# Reading the interface between a minibinder and a YhcH/YjgK/YiaL protein

Our starting design is an 82-residue minibinder that rests several strands and their connecting loops against a YhcH/YjgK/YiaL family protein from Muribaculaceae.

Target: MIIGKLSDTQSVERLHPLFRDAFEWLRANAATAHVAGISPVVLKEGKLWANVETPQMKAREEQVLEVHRKYIDIHVPVDKVEVMGYLPTSSLKQVREAYDANRDIAFYTDAPMAYVTIQPGEFAIVTPEDAHAPIIGEGEVKKICVKVECGY

Starting binder: MKKFKIRIKLPNGETKDITLKAADDESKSYRPDGTMIKVYKKDGKWYLMQQYSNGKHSTKEVEPGEKEYEVDLKTLEIKRIK

Co-folded model of the target and the binder:
Amino acid sequence: MIIGKLSDTQSVERLHPLFRDAFEWLRANAATAHVAGISPVVLKEGKLWANVETPQMKAREEQVLEVHRKYIDIHVPVDKVEVMGYLPTSSLKQVREAYDANRDIAFYTDAPMAYVTIQPGEFAIVTPEDAHAPIIGEGEVKKICVKVECGY
Amino acid sequence: MKKFKIRIKLPNGETKDITLKAADDESKSYRPDGTMIKVYKKDGKWYLMQQYSNGKHSTKEVEPGEKEYEVDLKTLEIKRIK
């Protein structure tokens, strides 16, 4: 899992061919995307898109770890802090829901090894090697989740 | 604010009823099982959307208020039920 600032992405952009396009879009649009109400924003069909959303957050105890296999997530809170639980996928032992290839998701009840705080103006990159427990906090959060196809 | 009554049919056959409330310039969402369920306004019309983590999705034009809609998380069908 990689956490950083949207202003400081030069090194991170070298990790995947589509990350430059993703972070350029995020820098230009993250602060105002909820005003337009448009979602999903498709940048490259099937490969790169952004979800603009305002979910109800969950208590830490209510949230479970999730894993994707086909897509990388870039999580960007816009109006307040998002807390996210983390555990390496290789450390997972307690399956709640087995991987569903039709939805690209699995769920686990393992305890996160860490909880991280993501501020507005920051991002968290979550790969298939990172189990994550997203949207931990109180009330609603305006956020963006960018999906990036794994592979080359 | 507009109100949207949604019945969620989970993959296991259970149902859950929610109400989403959104302003005209707001995209309001709910995630029952990692699936994003969302209401939003575009070009003067309201839409109800569901999307899987891999981007597969369905969208239907909907009316706020007393109308009720069902989303089927297994099939991605969206239908009016009241």
């Amino acid at each position: 899992m990689i956490i950083g600032k949207l202003s400081d992405t030069q090194s991170v952009e070298r990790l995947h061919p589509l990350f430059r396009d993703a972070f350029e879009w995020l820098r230009a649009n993250a602060a105002t995307a909820h005003v337009a109400g448009i979602s999903p924003v498709v940048l490259k069909e099937g490969k790169l898109w952004a979800n603009v959303e305002t979910p109800q957050m969950k208590a830490r105890e209510e949230q479970v770890l999730e894993v994707h296999r086909k897509y990388i997530d870039i999580h960007v809170p816009v109006d307040k802090v998002e807390v996210m639980g983390y555990l390496p996928t290789s450390s997972l032992k307690q399956v709640r829901e087995a991987y569903d290839a039709n939805r690209d998701i699995a769920f686990y009840t393992d305890a996160p090894m860490a909880y991280v705080t993501i501020q507005p103006g920051e991002f968290a990159i979550v790969t298939p090697e990172d189990a994550h427990a997203p949207i931990i906090g109180e009330g609603e959060v305006k956020k963006i989740c960018v999906k990036v196809e794994c592979g080359y | 604010m507009k109100k949207f009554k949604i019945r969620i049919k989970l993959p296991n056959g259970e149902t859950k009823d929610i109400t989403l409330k959104a302003a005209d310039d707001e995209s309001k969402s709910y995630r029952p099982d990692g699936t994003m369920i969302k209401v939003y306004k575009k070009d003067g019309k309201w839409y109800l959307m569901q999307q899987y983590s891999n981007g597969k999705h369905s969208t239907k034009e909907v009316e706020p208020g007393e109308k009720e809609y069902e989303v089927d998380l297994k099939t991605l069908e969206i239908k009016r039920i009241k």

Every structure and effect described here comes from a computational model and remains an unverified prediction.

The binder's third strand offers K28 and R31 to the target's acidic E140 and E53. On its next strands, M36, K38, M49 and Q51 meet a target patch around S39, P40, W49 and N51. Binder residues 52 to 56 turn against the target loop carrying N102 and R103, and binder D33 also pairs with R103. We compare each mutant with the template, meaning the best design so far.

## The loops and the rim

Binder S27 hydrogen-bonds through its backbone to target T54. Binder N54 lies against target Y71, R103 and D104 and bonds to the backbone of N102 and R103. Our budget covers only mutants predicted to improve binding. Does S27->K + N54->F qualify?

Result: It doesn't; predicted binding drops sharply. The model cannot place this mutant with confidence, so there are no new contacts to trust. Phenylalanine lacks asparagine's hydrogen-bonding amide and may be too bulky for the site, but the lysine could also be responsible.

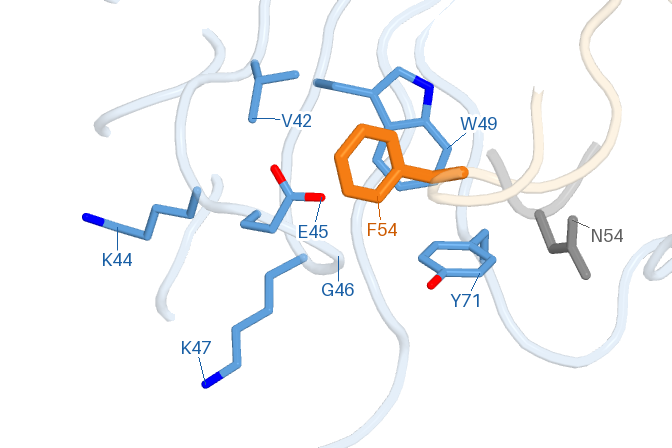
N54->F with the mutant laid onto the earlier design's pose, near target residues including K47, W49 and Y71, with the old side chain gray, the new one orange and the target blue. Dashes in these pictures mark polar contacts in a single prediction; the text goes by what most predictions agree on, which may be fewer bonds.

Binder D25, in a loop, only grazes target H34 and V35. Should we prioritize D25->E when choosing which binders to make?

Result: No particular reason; predicted binding is essentially unchanged. E25 grazes the same pair, as we might expect from a similar acid at the rim. Elsewhere, binder R31 gains contacts with target P55 and E66, while binder Q51 loses its bond to target W49. D25 stays.

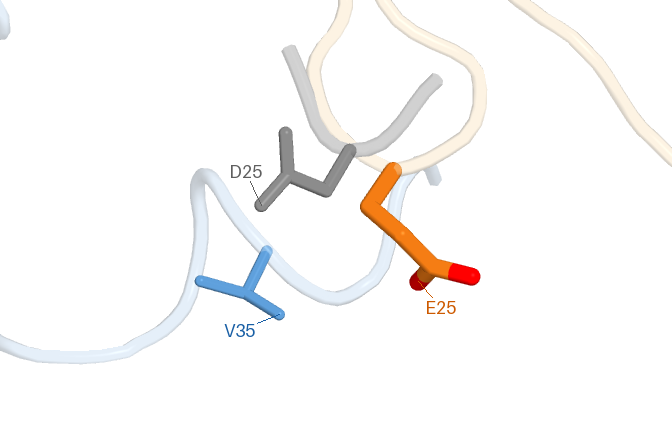
D25->E beside target V35.

Binder K28 both lies against target E140 and forms a salt bridge with it, while D25 makes its glancing contact. Before D25->W + K28->R goes on the order sheet, does it hurt predicted binding?

Result: No, it's essentially neutral in the model, and the template stands. W25 merely brushes target H34, V35 and A36. R28 keeps the salt bridge without the packing, and binder E26 gains a bridge to target K142. Retaining the positive charge plausibly preserves what position 28 contributes.

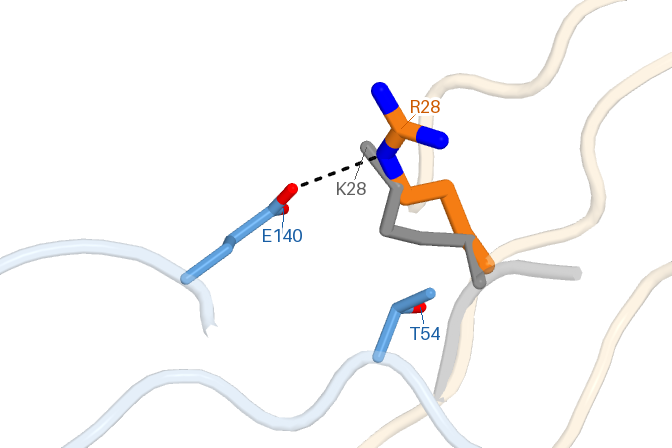
K28->R with target T54 and E140.

## Around the target's R103 and E140

Binder T35, on the fourth strand, makes only faint contact with target R103. Would T35->I strengthen the binder's grip?

Result: No, the predicted grip weakens, so threonine stays. I35 does settle against R103, but binder D33 loses its salt bridge to that arginine and pairs with target R96 instead. The added nonpolar contact may come at the cost of a more useful charge pair.

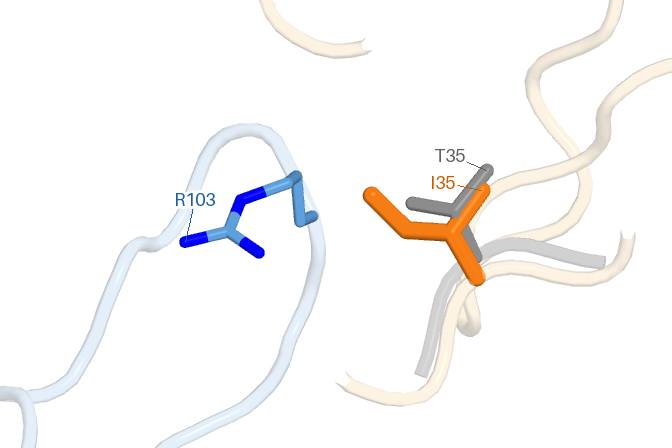
T35->I next to target R103.

Binder K28 pairs with target E140, and binder K56, on the sixth strand, hydrogen-bonds to target N102. What is your verdict on K28->V + K56->Q: a help, a hindrance, or neither?

Result: A hindrance to predicted binding, and both lysines stay. V28 is short and uncharged, and hardly reaches target T54 or E140. Q56 still finds N102, through that residue's backbone. The missing salt bridge is a likely cause, though we cannot separate the edits.

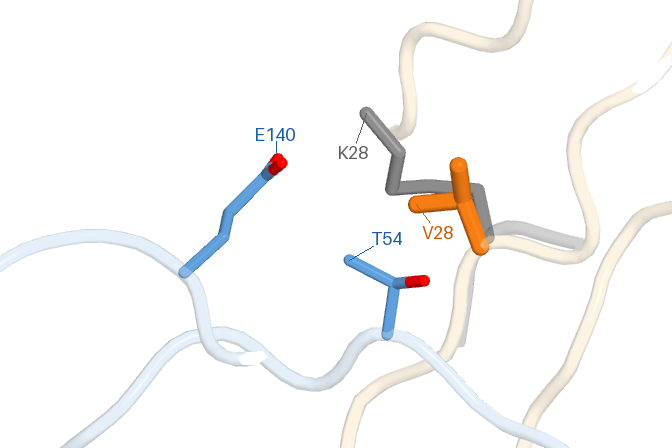
K28->V with target T54 and E140.

Binder S53 sits in a loop and uses its backbone to bond with target R103 and K147. Is the predicted effect of S53->D on affinity positive, negative, or null?

Result: Positive, and this mutant becomes the template. D53 keeps the backbone bonds, rests against target H68 and forms a salt bridge with K147. Binder D33 also gains a backbone bond to R103. The new charge pair probably outweighs repulsion from nearby target E66 in this setting.

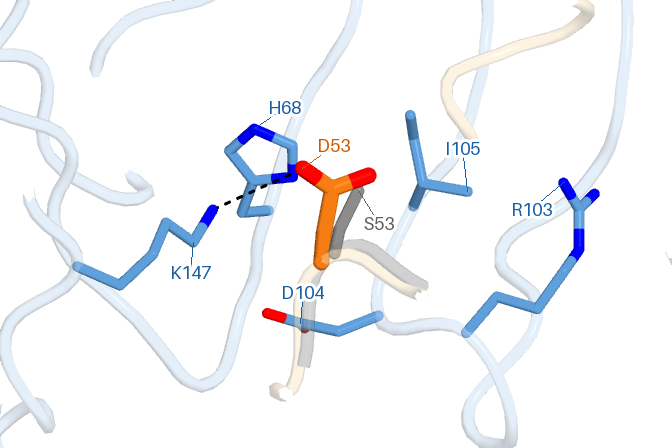
S53->D among target H68, R103, D104, I105 and K147.

## The rim and the target's P40

In the template carrying D53, binder D25 still just skims target H34 and V35. If we can pay only for improvements, does D25->W alone qualify?

Result: It doesn't; predicted binding goes down, and we keep D25. The tryptophan skims the same residues without finding a place to bury its ring. The contacts do not explain the decline, and the earlier neutral mutant containing W25 differed at positions 28 and 53.

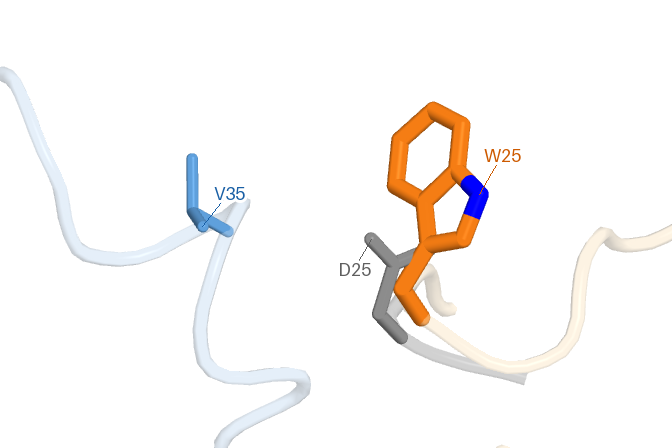
D25->W beside target V35.

Binder M49, on the fifth strand, leans on target P40. Should M49->N be a priority?

Result: No, deprioritize it; predicted binding falls, and methionine stays. N49 holds no lasting contact with the target. A proline ring offers a nonpolar surface, which long, flexible methionine presumably covers better than a short polar amide can.

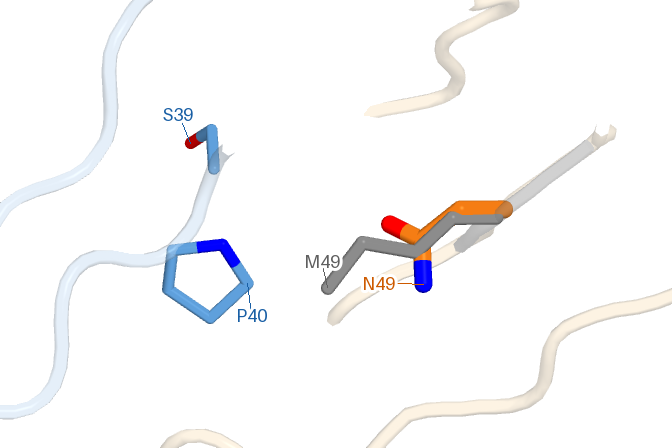
M49->N opposite target S39 and P40.

## The third strand and the turn at position 53

Binder P32, in the third strand, has no consistent target contact. Binder D53 touches target H68, bonds to R103, bridges to K147 and sits near the like charge of E66. Before we order P32->A + D53->S, does it hurt predicted binding?

Result: No, it actually helps in the model, and this is our new template. S53 retains the backbone bonds but gives up the salt bridge and the proximity to E66. A32 remains out of contact. Since serine restores the starting residue, the gain over the starting design belongs to P32->A. Proline restricts the backbone and cannot donate a hydrogen bond, so alanine may let the strand settle better, although the contacts cannot confirm this.

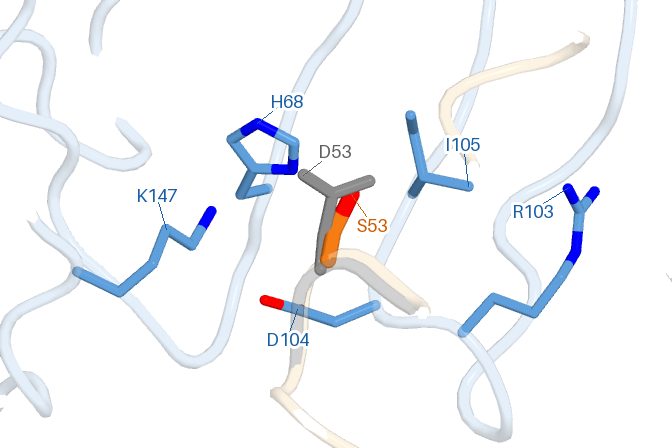
D53->S among target H68, R103, D104, I105 and K147.

With A32 in place, binder K28 still pairs with target E140, and the backbone of binder S53 bonds to target R103 and K147. Would K28->L + S53->D tighten the grip?

Result: No, the predicted grip weakens greatly, and the template is unchanged. L28 lies against target T54 and E140 but cannot form a salt bridge. D53 touches target H68 and sits near E66, this time without bonding to R103 or K147. Binder M36 and K38 also lose packing on target N51 and S39. The interface seems to shift, perhaps leaving aspartate with its repulsion and no compensation, but neither edit can be blamed alone.

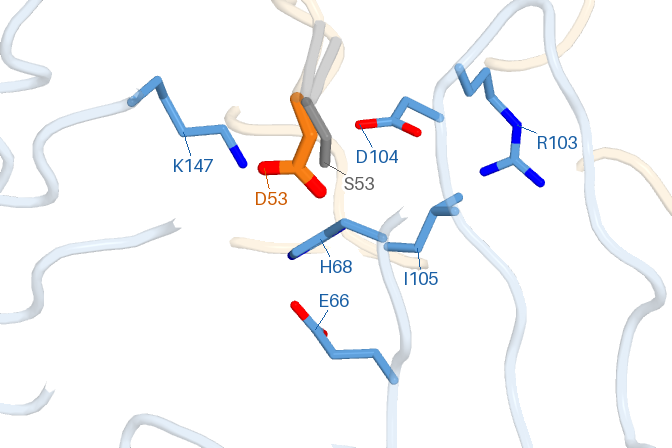
S53->D with target E66, H68, R103 and K147 among its neighbors.

## The middle strands

Binder Q50 lies between two contacting residues on the fifth strand, yet has no regular contact of its own. Is Q50->A a help, a hindrance, or neither?

Result: Neither, really, as predicted, so Q50 stays. A50 is also out of contact. Side chains alternate sides along a strand, so this one probably faces away from the target.

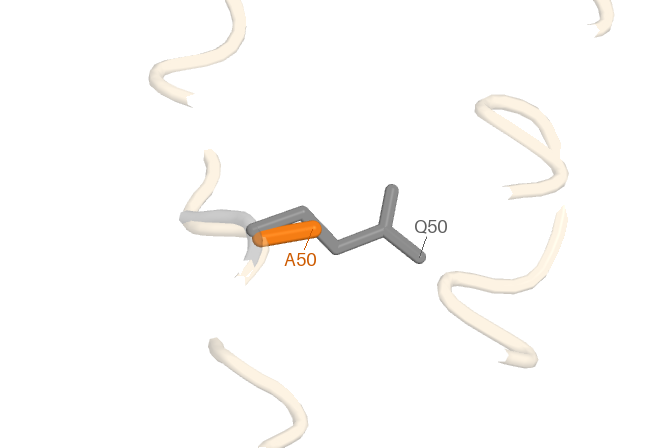
Q50->A, with no target residue close enough to draw.

Binder Q51 hydrogen-bonds to target W49 and N51, while binder D25 brushes target H34 and V35. Is the effect of D25->Y + Q51->K on predicted affinity positive, negative, or null?

Result: Roughly null, and neither edit is kept. Y25 stays peripheral, and K51 bonds only to N51. Binder S53 gains hydrogen bonds to target H68 and K147, while binder K38 and M49 lose packing on target S39 and P40. These changes may cancel out.

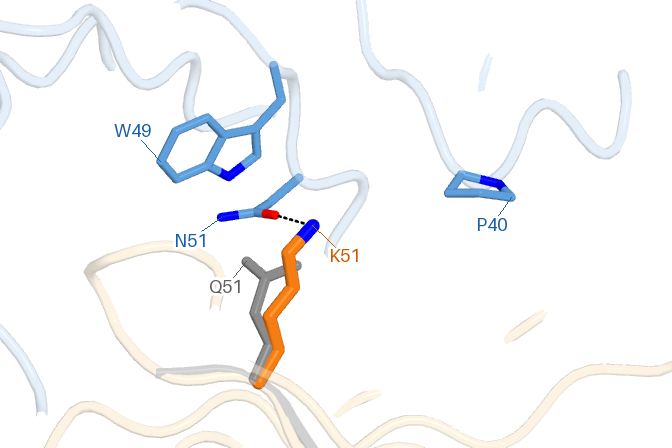
Q51->K with target P40, W49 and N51.

Binder D33 has a salt bridge and a backbone bond to target R103, touches F107 and sits near acidic E97. Binder Y52 lies against target N102 and R103. Does D33->L + Y52->K earn a place in a budget reserved for improvements?

Result: It doesn't; predicted binding declines, and the template stands. L33 keeps the backbone bond and the F107 contact but loses the bridge. K52 trades ring packing for a hydrogen bond to N102. Despite new contacts from binder R31 and Y40, binder Q51, S53 and N54 each lose some of theirs. Both edits plausibly make a poorer setting for R103, removing an acid and adding a positive charge nearby.

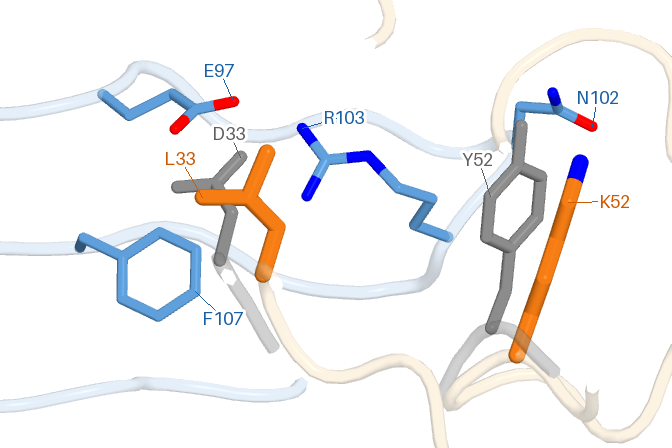
D33->L + Y52->K with target E97, N102, R103 and F107.

Binder R31 forms a salt bridge with target E53, and binder Q51 bonds to target W49 and N51. Should we prioritize R31->Y + Q51->E?

Result: No; predicted binding falls, so both original residues stay. Y31 hydrogen-bonds to target E53 and K58 and packs against E53, P55 and I135. E51 bonds only to N51, and binder M36 and K38 lose some packing. The ring's contacts may not repay the lost charge pair, though the new acid could contribute too.

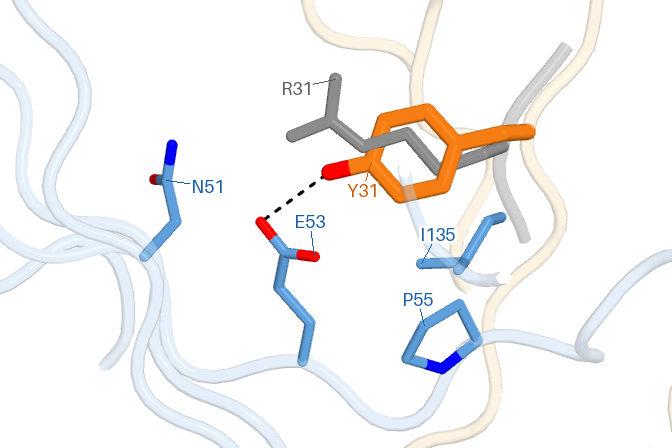
R31->Y with target N51, E53, P55 and I135.

## The outer strands and the loop at position 27

Binder L10 and K16, on the first and second strands, have no persistent contact with the target. Before L10->E + K16->Y goes on the order sheet, does it hurt?

Result: No, predicted binding is about the same, and we carry neither forward. Both new side chains remain away from the interface, which likely explains the indifference.

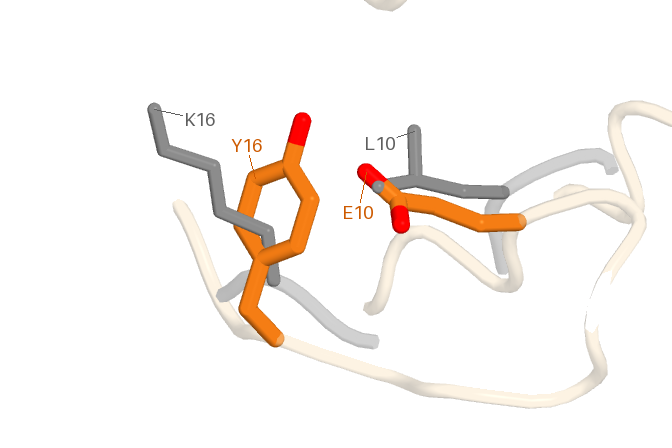
L10->E + K16->Y, with no target residue near enough to show.

In the current template, binder S27 only lightly touches target H34 and T54. Would S27->T strengthen the hold?

Result: No, the predicted hold loosens, and serine stays. T27 packs and hydrogen-bonds at target G37 and makes a backbone bond to T54. However, binder R31 switches from target E53 to E66, binder M36 leaves target N51, and binder K38 loses its bond to target V52. The added methyl group may nudge the binder away from better contacts.

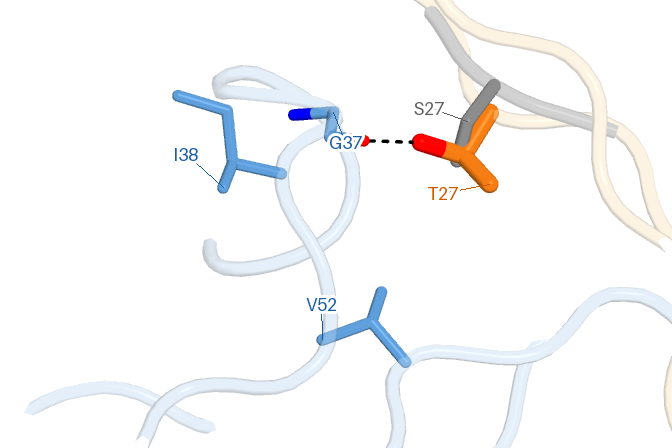
S27->T with target G37, I38 and V52.

## The complex as a whole

The best design differs from the start only by P32->A. It is predicted to bind far better, with a confidently modelled interface.

Final binder: MKKFKIRIKLPNGETKDITLKAADDESKSYRADGTMIKVYKKDGKWYLMQQYSNGKHSTKEVEPGEKEYEVDLKTLEIKRIK

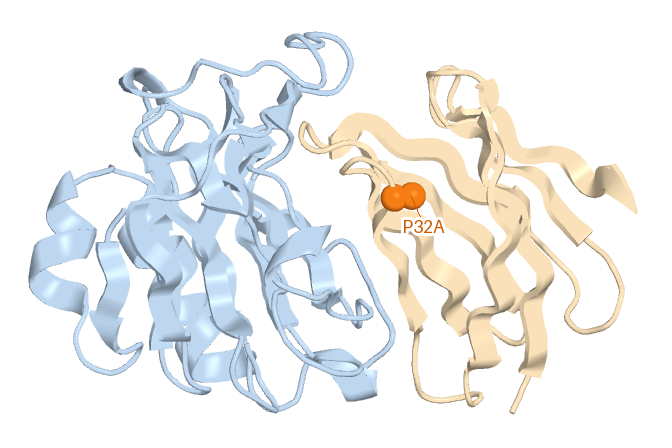
The final complex, with the target pale blue, the binder pale orange and the changed side chain, A32, as orange spheres.

What does this target want? The predictions favor a positive side chain at binder position 28 for target E140, and arginine at 31 for target E53. Around target R103, they favor the binder's acidic D33, small T35, aromatic Y52 and polar N54, with K56 reaching target N102. Much of this evidence comes from paired edits, so individual roles remain inferences.

In the middle, the predictions favor nonpolar M49 against target P40, and mutants that disturb the contacts of binder M36 and K38 generally fare worse. Binder Q51 supplies hydrogen bonds there, though lysine is tolerated in one paired mutant. Serine at 53 preserves the backbone bonds, while aspartate's benefit depends on its setting. Alanine is preferred to proline at 32, even without touching the target.

The predictions argue against uncharged residues at 28, a short polar residue at 49, and extra bulk at 27 or 35, where new contacts displace existing ones. The edits tried at 10, 16, 25 and 50 offer no predicted gain.